# Reshaping a nanobody against a Streptomyces DUF4982 protein

The target is a DUF4982 domain-containing protein from Streptomyces, and the sequence used here may be just one domain of it.

Target sequence: MGPRHHFHLDARGHSVTVNVEGRRRGAVELLIDGKETGRADLRGRRPLLLCGELPTDPPVTVTVDVTLEPGAPRCVAVIDGAATPMPARPF

The binder is a 120-residue nanobody, numbered sequentially along its chain rather than by an antibody scheme.

Starting nanobody: QVQLQESGGGLVQAGGSLRLSCAASGSSGKLLRWGWYRQAPGKEREQVAGIVGQTYTNYADSVKGRFTISRDNDTVYLQMNSLKPEDTAVYYCAALNVVRGGGVYNSEYWGQGTQVTVSS

The site is a patch of beta strands with an adjoining loop. At the start, the nanobody's CDR3 lies over the target's Leu49 and Cys51 and reaches the loop residues Arg43 and Arg46. CDR1 and CDR2 cover the target's Thr63, Asp65 and Val76.

Every structure and binding effect here comes from computer prediction, and none is measured. Each mutant is compared with the parent sequence, meaning the best design up to that point.

## L32S

The nanobody's Leu32, in CDR1, rests against the target's Thr63. Would L32S disrupt binding? Yes, predicted binding is weaker, and the mutant has no reliable placement on the target. Serine is small and polar, so the starting design may miss leucine's nonpolar contact.

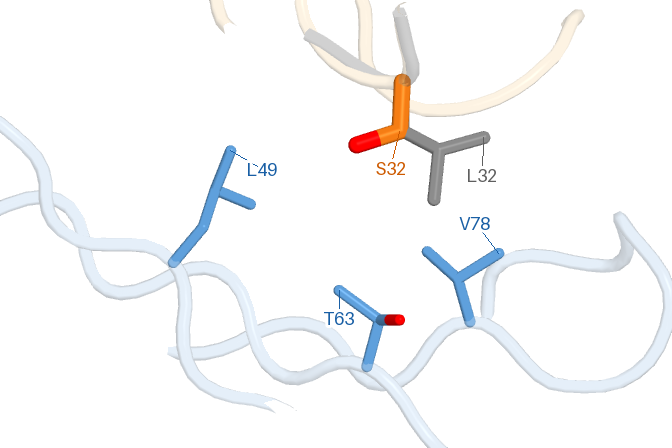
L32S beside the target's Leu49, Thr63 and Val78, with the old side chain in gray, the new one in orange and target residues in blue. Dashes in these pictures mark polar contacts in a single prediction; the discussion ignores those that don't recur across predictions.

## L32S/V99P

This mutant pairs L32S with a replacement at CDR3's Val99, which only grazes the target's Leu49 and Cys51. Does L32S/V99P raise predicted binding? It doesn't; it lowers it, and the docking is uncertain. Proline removes a backbone NH that could pair with a strand, but L32S already loses alone, so proline's share is unknown.

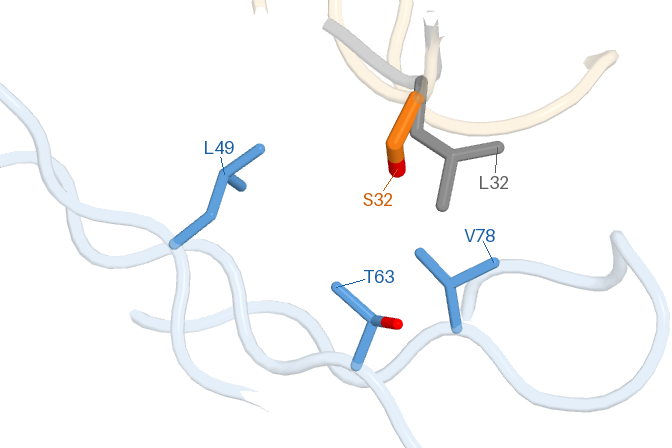
The L32S replacement, with the target's Leu49, Thr63 and Val78.

## V52K/V99T

The nanobody's Val52, in CDR2, sits against the target's Asp65, while Val99 lies at the edge of contact. Is V52K/V99T enhancing, neutral or detrimental? Detrimental, by prediction. A lysine might in principle pair with Asp65, but no trustworthy complex emerges to show that, and either replacement could be responsible.

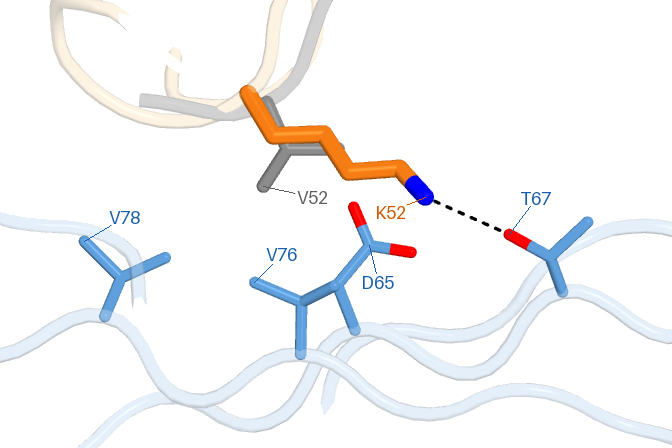
V52K near the target's Asp65, Thr67, Val76 and Val78.

## Y105P/N106T

In CDR3, Tyr105 leans on the target's Arg43, and Asn106 touches the target's Leu49 and hydrogen-bonds to its backbone. Would Y105P/N106T disrupt binding? Yes, the model expects weaker binding and cannot settle on an arrangement. Losing the ring against Arg43 or stiffening the loop with proline could explain it, though the two replacements cannot be separated.

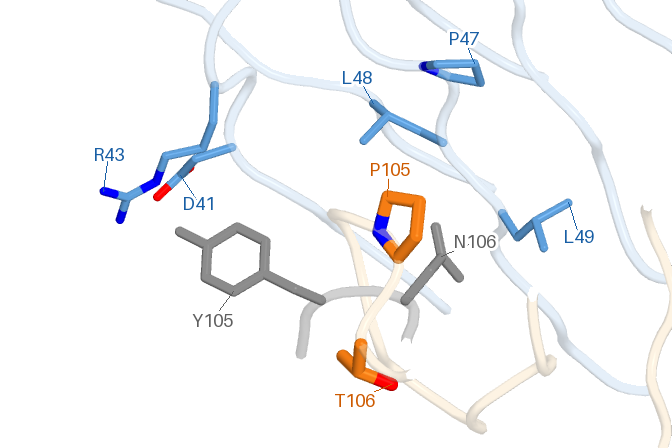
Y105P/N106T, with the target's Asp41, Arg43, Pro47, Leu48 and Leu49.

## V52R

Here the nanobody's Val52, the neighbor of the target's Asp65, changes alone. Does V52R raise predicted binding? It doesn't; binding falls, with no dependable docking. The nanobody's Arg33 already forms a salt bridge with Asp65, so a second long, positive side chain may only crowd the spot.

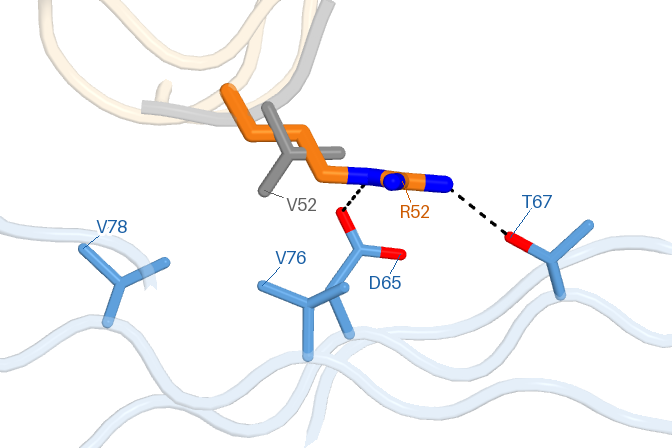
V52R among the target's Asp65, Thr67, Val76 and Val78.

## V52L/E108D

Along with Val52, this mutant changes CDR3's Glu108, which forms a salt bridge with the target's Arg46. How should V52L/E108D be classed? As detrimental to predicted affinity, with the placement left in doubt. Aspartate may be too short to reach Arg46, or leucine too large for position 52, where all three longer side chains appear in losing mutants.

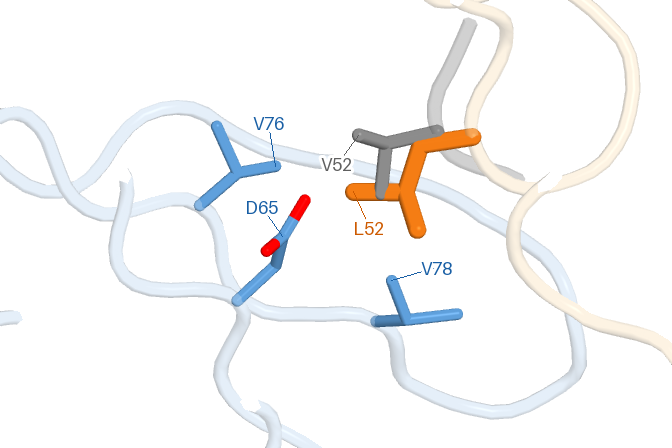
V52L next to the target's Asp65, Val76 and Val78.

## L32V/N97Y

The nanobody's Leu32 contacts the target's Thr63, and its Asn97, in CDR3, just brushes the target's Leu49. Would L32V/N97Y disrupt binding? Yes, computed binding drops, and no convincing complex forms. Valine shortens one side chain while tyrosine greatly enlarges the other, and either could upset the fit.

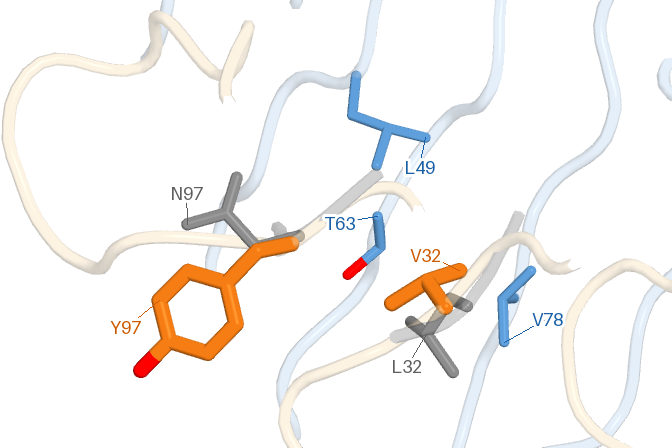
L32V/N97Y, with the target's Leu49, Thr63 and Val78.

## L32H/R33G

Next to Leu32, the nanobody's Arg33 touches the target's Pro47, forms the salt bridge with Asp65 and hydrogen-bonds to Thr67. Does L32H/R33G raise predicted binding? It doesn't; binding is about flat. The nanobody sits differently, with His32 against the target's Thr61 and Gly33 making no lasting contact. The tie therefore says little about whether Arg33 is dispensable in the original arrangement, and the parent sequence stays.

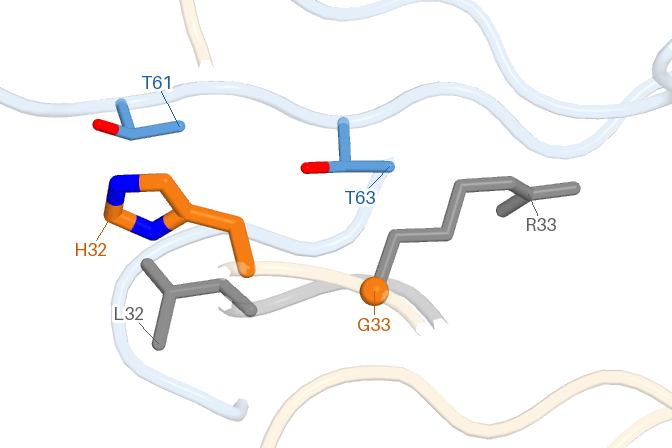
L32H/R33G near the target's Thr61 and Thr63, with the old binder laid onto the new pose.

## G103F

CDR3's Gly103 makes only glancing contact with the target's Arg39. Is G103F enhancing, neutral or detrimental? Detrimental in the prediction, which finds no secure position for the nanobody. A ring could in principle stack on arginine, but the loop may need glycine's flexibility or lack room for a side chain.

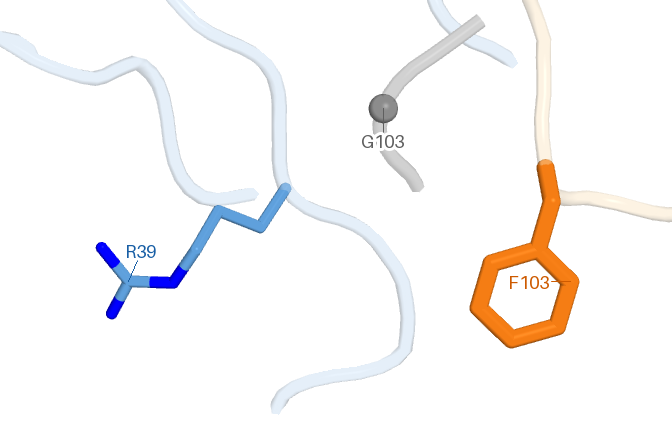
G103F by the target's Arg39, with the mutant laid onto the earlier design's pose.

## Y105E/N106W

The nanobody's Tyr105 lies against the target's Arg43, and its Asn106 bonds to the backbone of the target's Leu49. Would Y105E/N106W disrupt binding? Yes, modelled binding declines and the docking is unresolved. Any attraction between glutamate and Arg43 may be outweighed by the lost tyrosine ring or by tryptophan's bulk.

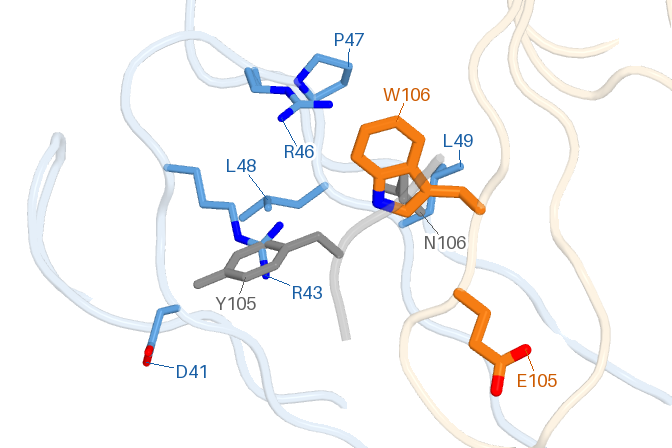
Y105E/N106W, with the target's Asp41, Arg43, Arg46 and Pro47 through Leu49.

## L32S/G102Y/N106T

This mutant changes Leu32, which meets the target's Thr63, and Asn106, which bonds to the target's Leu49. It also changes CDR3's Gly102, which skims the target's Gly38, Arg39 and Leu50. Does L32S/G102Y/N106T raise predicted binding? It does, and all three replacements enter the parent sequence.

Tyr102 lies along the target's Thr37, Gly38 and Arg39 and hydrogen-bonds to Glu36. Thr106 keeps the bond to Leu49, while Ser32 makes only faint contacts. The nanobody's Val98 gains contact with the target's Leu50, and its Val99 gains contact with Ala40 and a backbone hydrogen bond to Leu49.

Tyrosine is the likeliest contributor, since its flat ring can cover a strand where the target's glycine leaves room, while its hydroxyl can serve the glutamate. No mutant isolates it, however. L32S, a loss on its own, is evidently tolerated in this company.

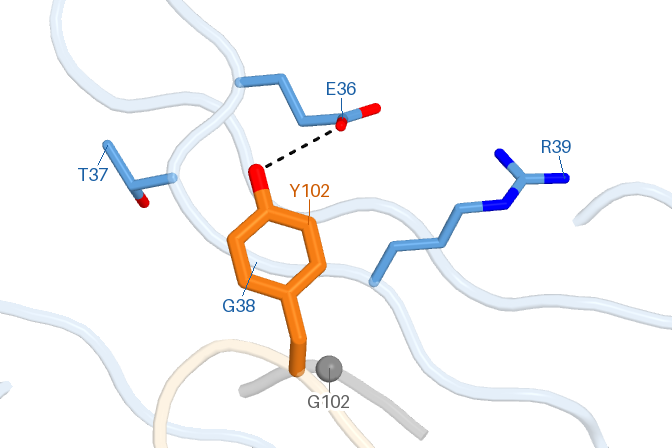
G102Y with the target's Glu36, Thr37, Gly38 and Arg39.

## Y105W/T106H

In the new parent sequence, Tyr105 still meets the target's Arg43, and Thr106 bonds to the backbone of the target's Leu49. Where does Y105W/T106H fall: enhancing, neutral or detrimental? It is strongly detrimental to predicted affinity and yields no credible complex. Both side chains grow, which may overfill this corner of the interface.

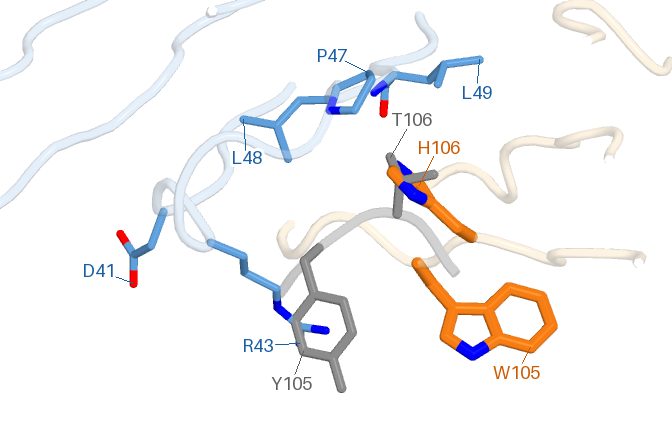
Y105W/T106H, with the target's Asp41, Arg43, Pro47, Leu48 and Leu49.

## L96I/N97Y

CDR3's Leu96 nestles against the target's Pro47 and Leu49, and Asn97 lightly touches Leu49. Would L96I/N97Y disrupt binding? Yes, predicted binding falls sharply, and the placement becomes unreliable. Isoleucine branches closer to the backbone and may fit less well. Tyr97 is also a suspect, having now appeared in two losing mutants.

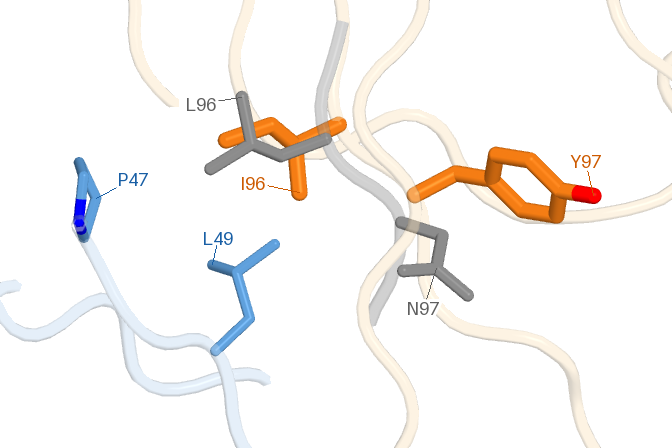
L96I/N97Y beside the target's Pro47 and Leu49.

## G103V

The nanobody's Gly103 now forms a backbone hydrogen bond with the target's Arg39. Does G103V raise predicted binding? It doesn't; it lowers it greatly, leaving no well-defined docking. Valine and phenylalanine each lose as single replacements here, which suggests that the loop needs glycine's small size or backbone freedom.

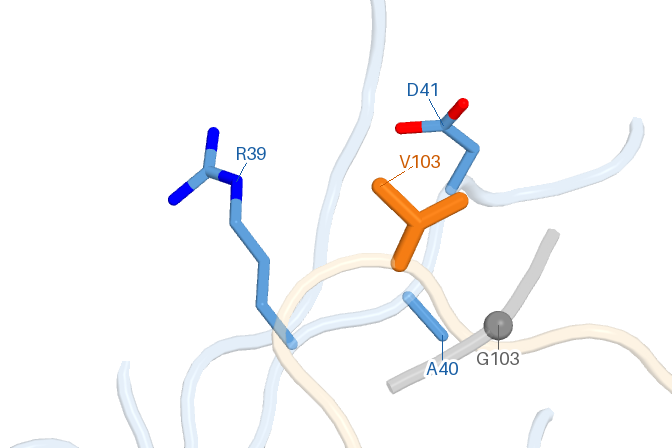
G103V near the target's Arg39, Ala40 and Asp41, with the mutant laid onto the earlier design's pose.

## L96D

The nanobody's Leu96 covers the target's nonpolar Pro47 and Leu49. Is L96D enhancing, neutral or detrimental? Severely detrimental, according to a prediction that no longer seats the nanobody with any certainty. Aspartate probably gives up the hydrophobic contact and puts a charge against a surface that cannot compensate for it.

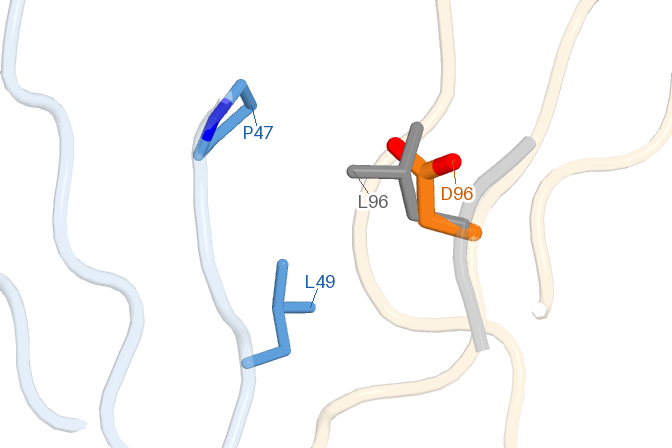
L96D by the target's Pro47 and Leu49, with the mutant laid onto the earlier design's pose.

## Y102G/Y105K

The nanobody's Tyr102 spans the target's Glu36 through Arg39, and its Tyr105 rests on the target's Arg43. Would Y102G/Y105K disrupt binding? Yes, expected binding is far weaker, with no clear bound arrangement. The result fits an important role for Tyr102, but lysine also brings a positive charge toward Arg43, so the cause remains ambiguous.

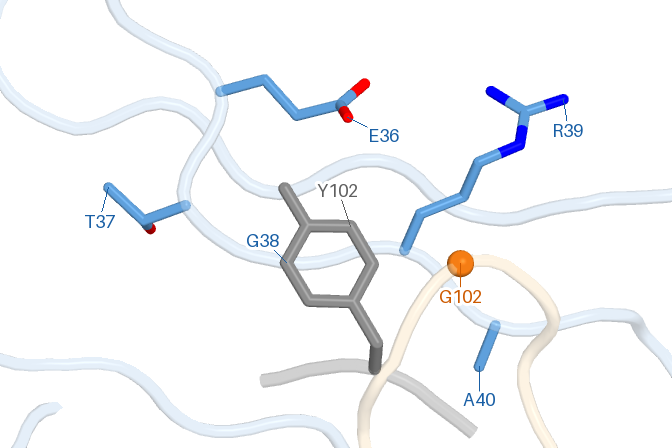
Y102G with the target's Glu36 through Ala40, the mutant laid onto the earlier design's pose.

## V98P/V104G

CDR3's Val98 touches the target's Leu49, Leu50, Cys51 and Thr63, and Val104 makes a backbone hydrogen bond with the target's Asp41. Does V98P/V104G raise predicted binding? It does, and both replacements are carried forward.

Pro98 keeps only the contacts with Leu49 and Cys51, and Gly104 merely grazes Ala40 and Asp41. Elsewhere, the nanobody's Ser32 gains contact with the target's Val78, and its Thr106 with Leu49. These contacts do not readily explain the gain. Proline may steady the loop while glycine eases a turn, but neither is tested alone.

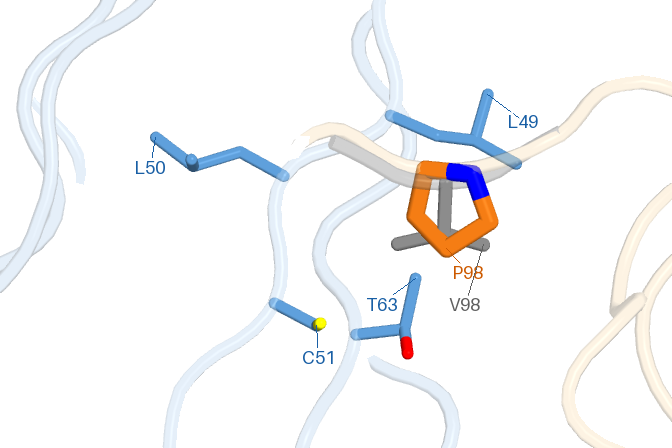
V98P with the target's Leu49, Leu50, Cys51 and Thr63.

## N97A/V99F

The nanobody's Asn97 now has no consistent target contact. Its Val99 sits against the target's Ala40 and Leu50 and forms backbone hydrogen bonds with Leu49 and Cys51. How should N97A/V99F be classed? As enhancing predicted affinity, so both replacements join the parent sequence.

Phe99 keeps the same partners and bonds, and Ala97 lightly touches Leu49. Pro98 adds contacts with the target's Leu50 and Thr63, and the nanobody's Arg100 reaches the target's Gly52. CDR1 gives a little back, as Ser32 leaves Val78 and Arg33 loses its packing against Leu49 and Asp65. The phenyl ring may fill the nonpolar patch at Ala40 and Leu50 better than valine, though alanine could share the credit.

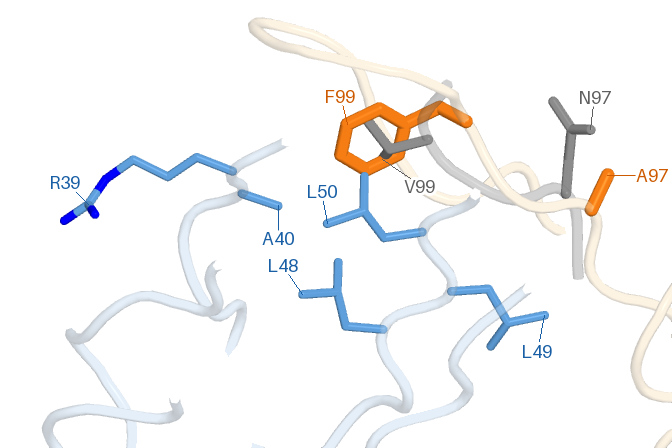
N97A/V99F, with the target's Arg39, Ala40, Leu48, Leu49 and Leu50.

## L96F

The nanobody's Leu96 still lies on the target's Pro47 and Leu49. Would L96F disrupt binding? No, it enhances predicted binding, and the replacement is kept. Phe96 holds the same two partners, and the nanobody's Arg33 regains contact with Leu49. A broad ring probably covers this hydrophobic surface more fully, consistent with the loss seen for aspartate and, less cleanly, for isoleucine.

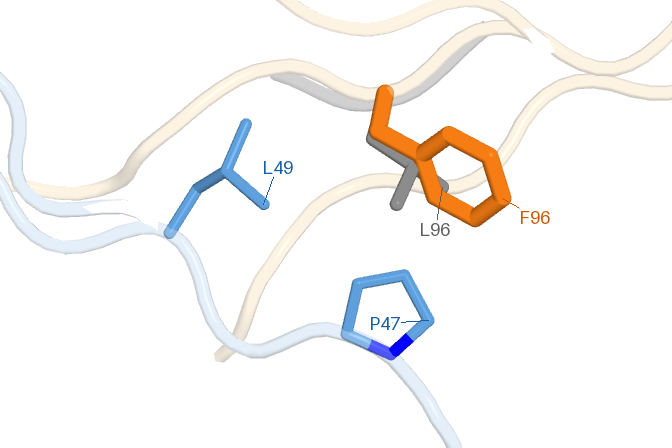
L96F beside the target's Pro47 and Leu49.

## What this target wants

The best design carries L32S/L96F/N97A/V98P/V99F/G102Y/V104G/N106T. Its interface is modelled with confidence, and its predicted binding is far better than that of the starting nanobody.

Final nanobody: QVQLQESGGGLVQAGGSLRLSCAASGSSGKLSRWGWYRQAPGKEREQVAGIVGQTYTNYADSVKGRFTISRDNDTVYLQMNSLKPEDTAVYYCAAFAPFRGYGGYTSEYWGQGTQVTVSS

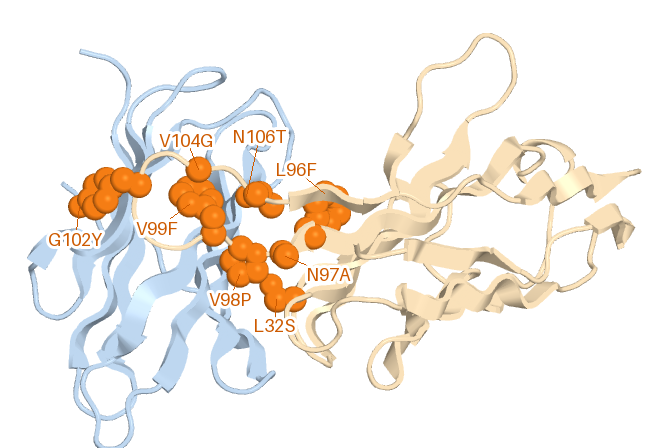
The whole final complex, with the target in pale blue, the binder in pale orange and side chains that differ from the start as orange spheres.

The predictions favor a CDR3 that combines nonpolar cover with backbone pairing along the target's Leu49 to Cys51 strand. Phe96 covers Pro47 and Leu49, Pro98 lies across Leu49 to Cys51 and Thr63, and Phe99 meets Ala40 and Leu50 while bonding to the backbone of Leu49 and Cys51. On the target's Glu36 to Arg39 strand, the favored design places Tyr102, with a hydrogen bond to Glu36, and bonds the backbone of Gly101 to Arg39. Among the retained replacements, only Phe96 shows its benefit in isolation.

Polar contacts surround this core. The nanobody's Arg33 pairs with the target's Asp65, Glu108 with Arg46, Arg100 with Thr61, and Thr106 with the backbone of Leu49. In CDR2, a compact Val52 sits against the target's Asp65 and Val76, Gln54 bonds to the backbone of Gly81, and Tyr56 covers Val76 and Pro85.

The clearest things to avoid, by these predictions, are an acidic residue at nanobody position 96, a bulky or branched replacement for Gly103, and arginine at 52. Other long side chains at 52, large rings at 97 or 106, and replacements for Tyr105 also look unfavorable, though that evidence comes only from combined mutants.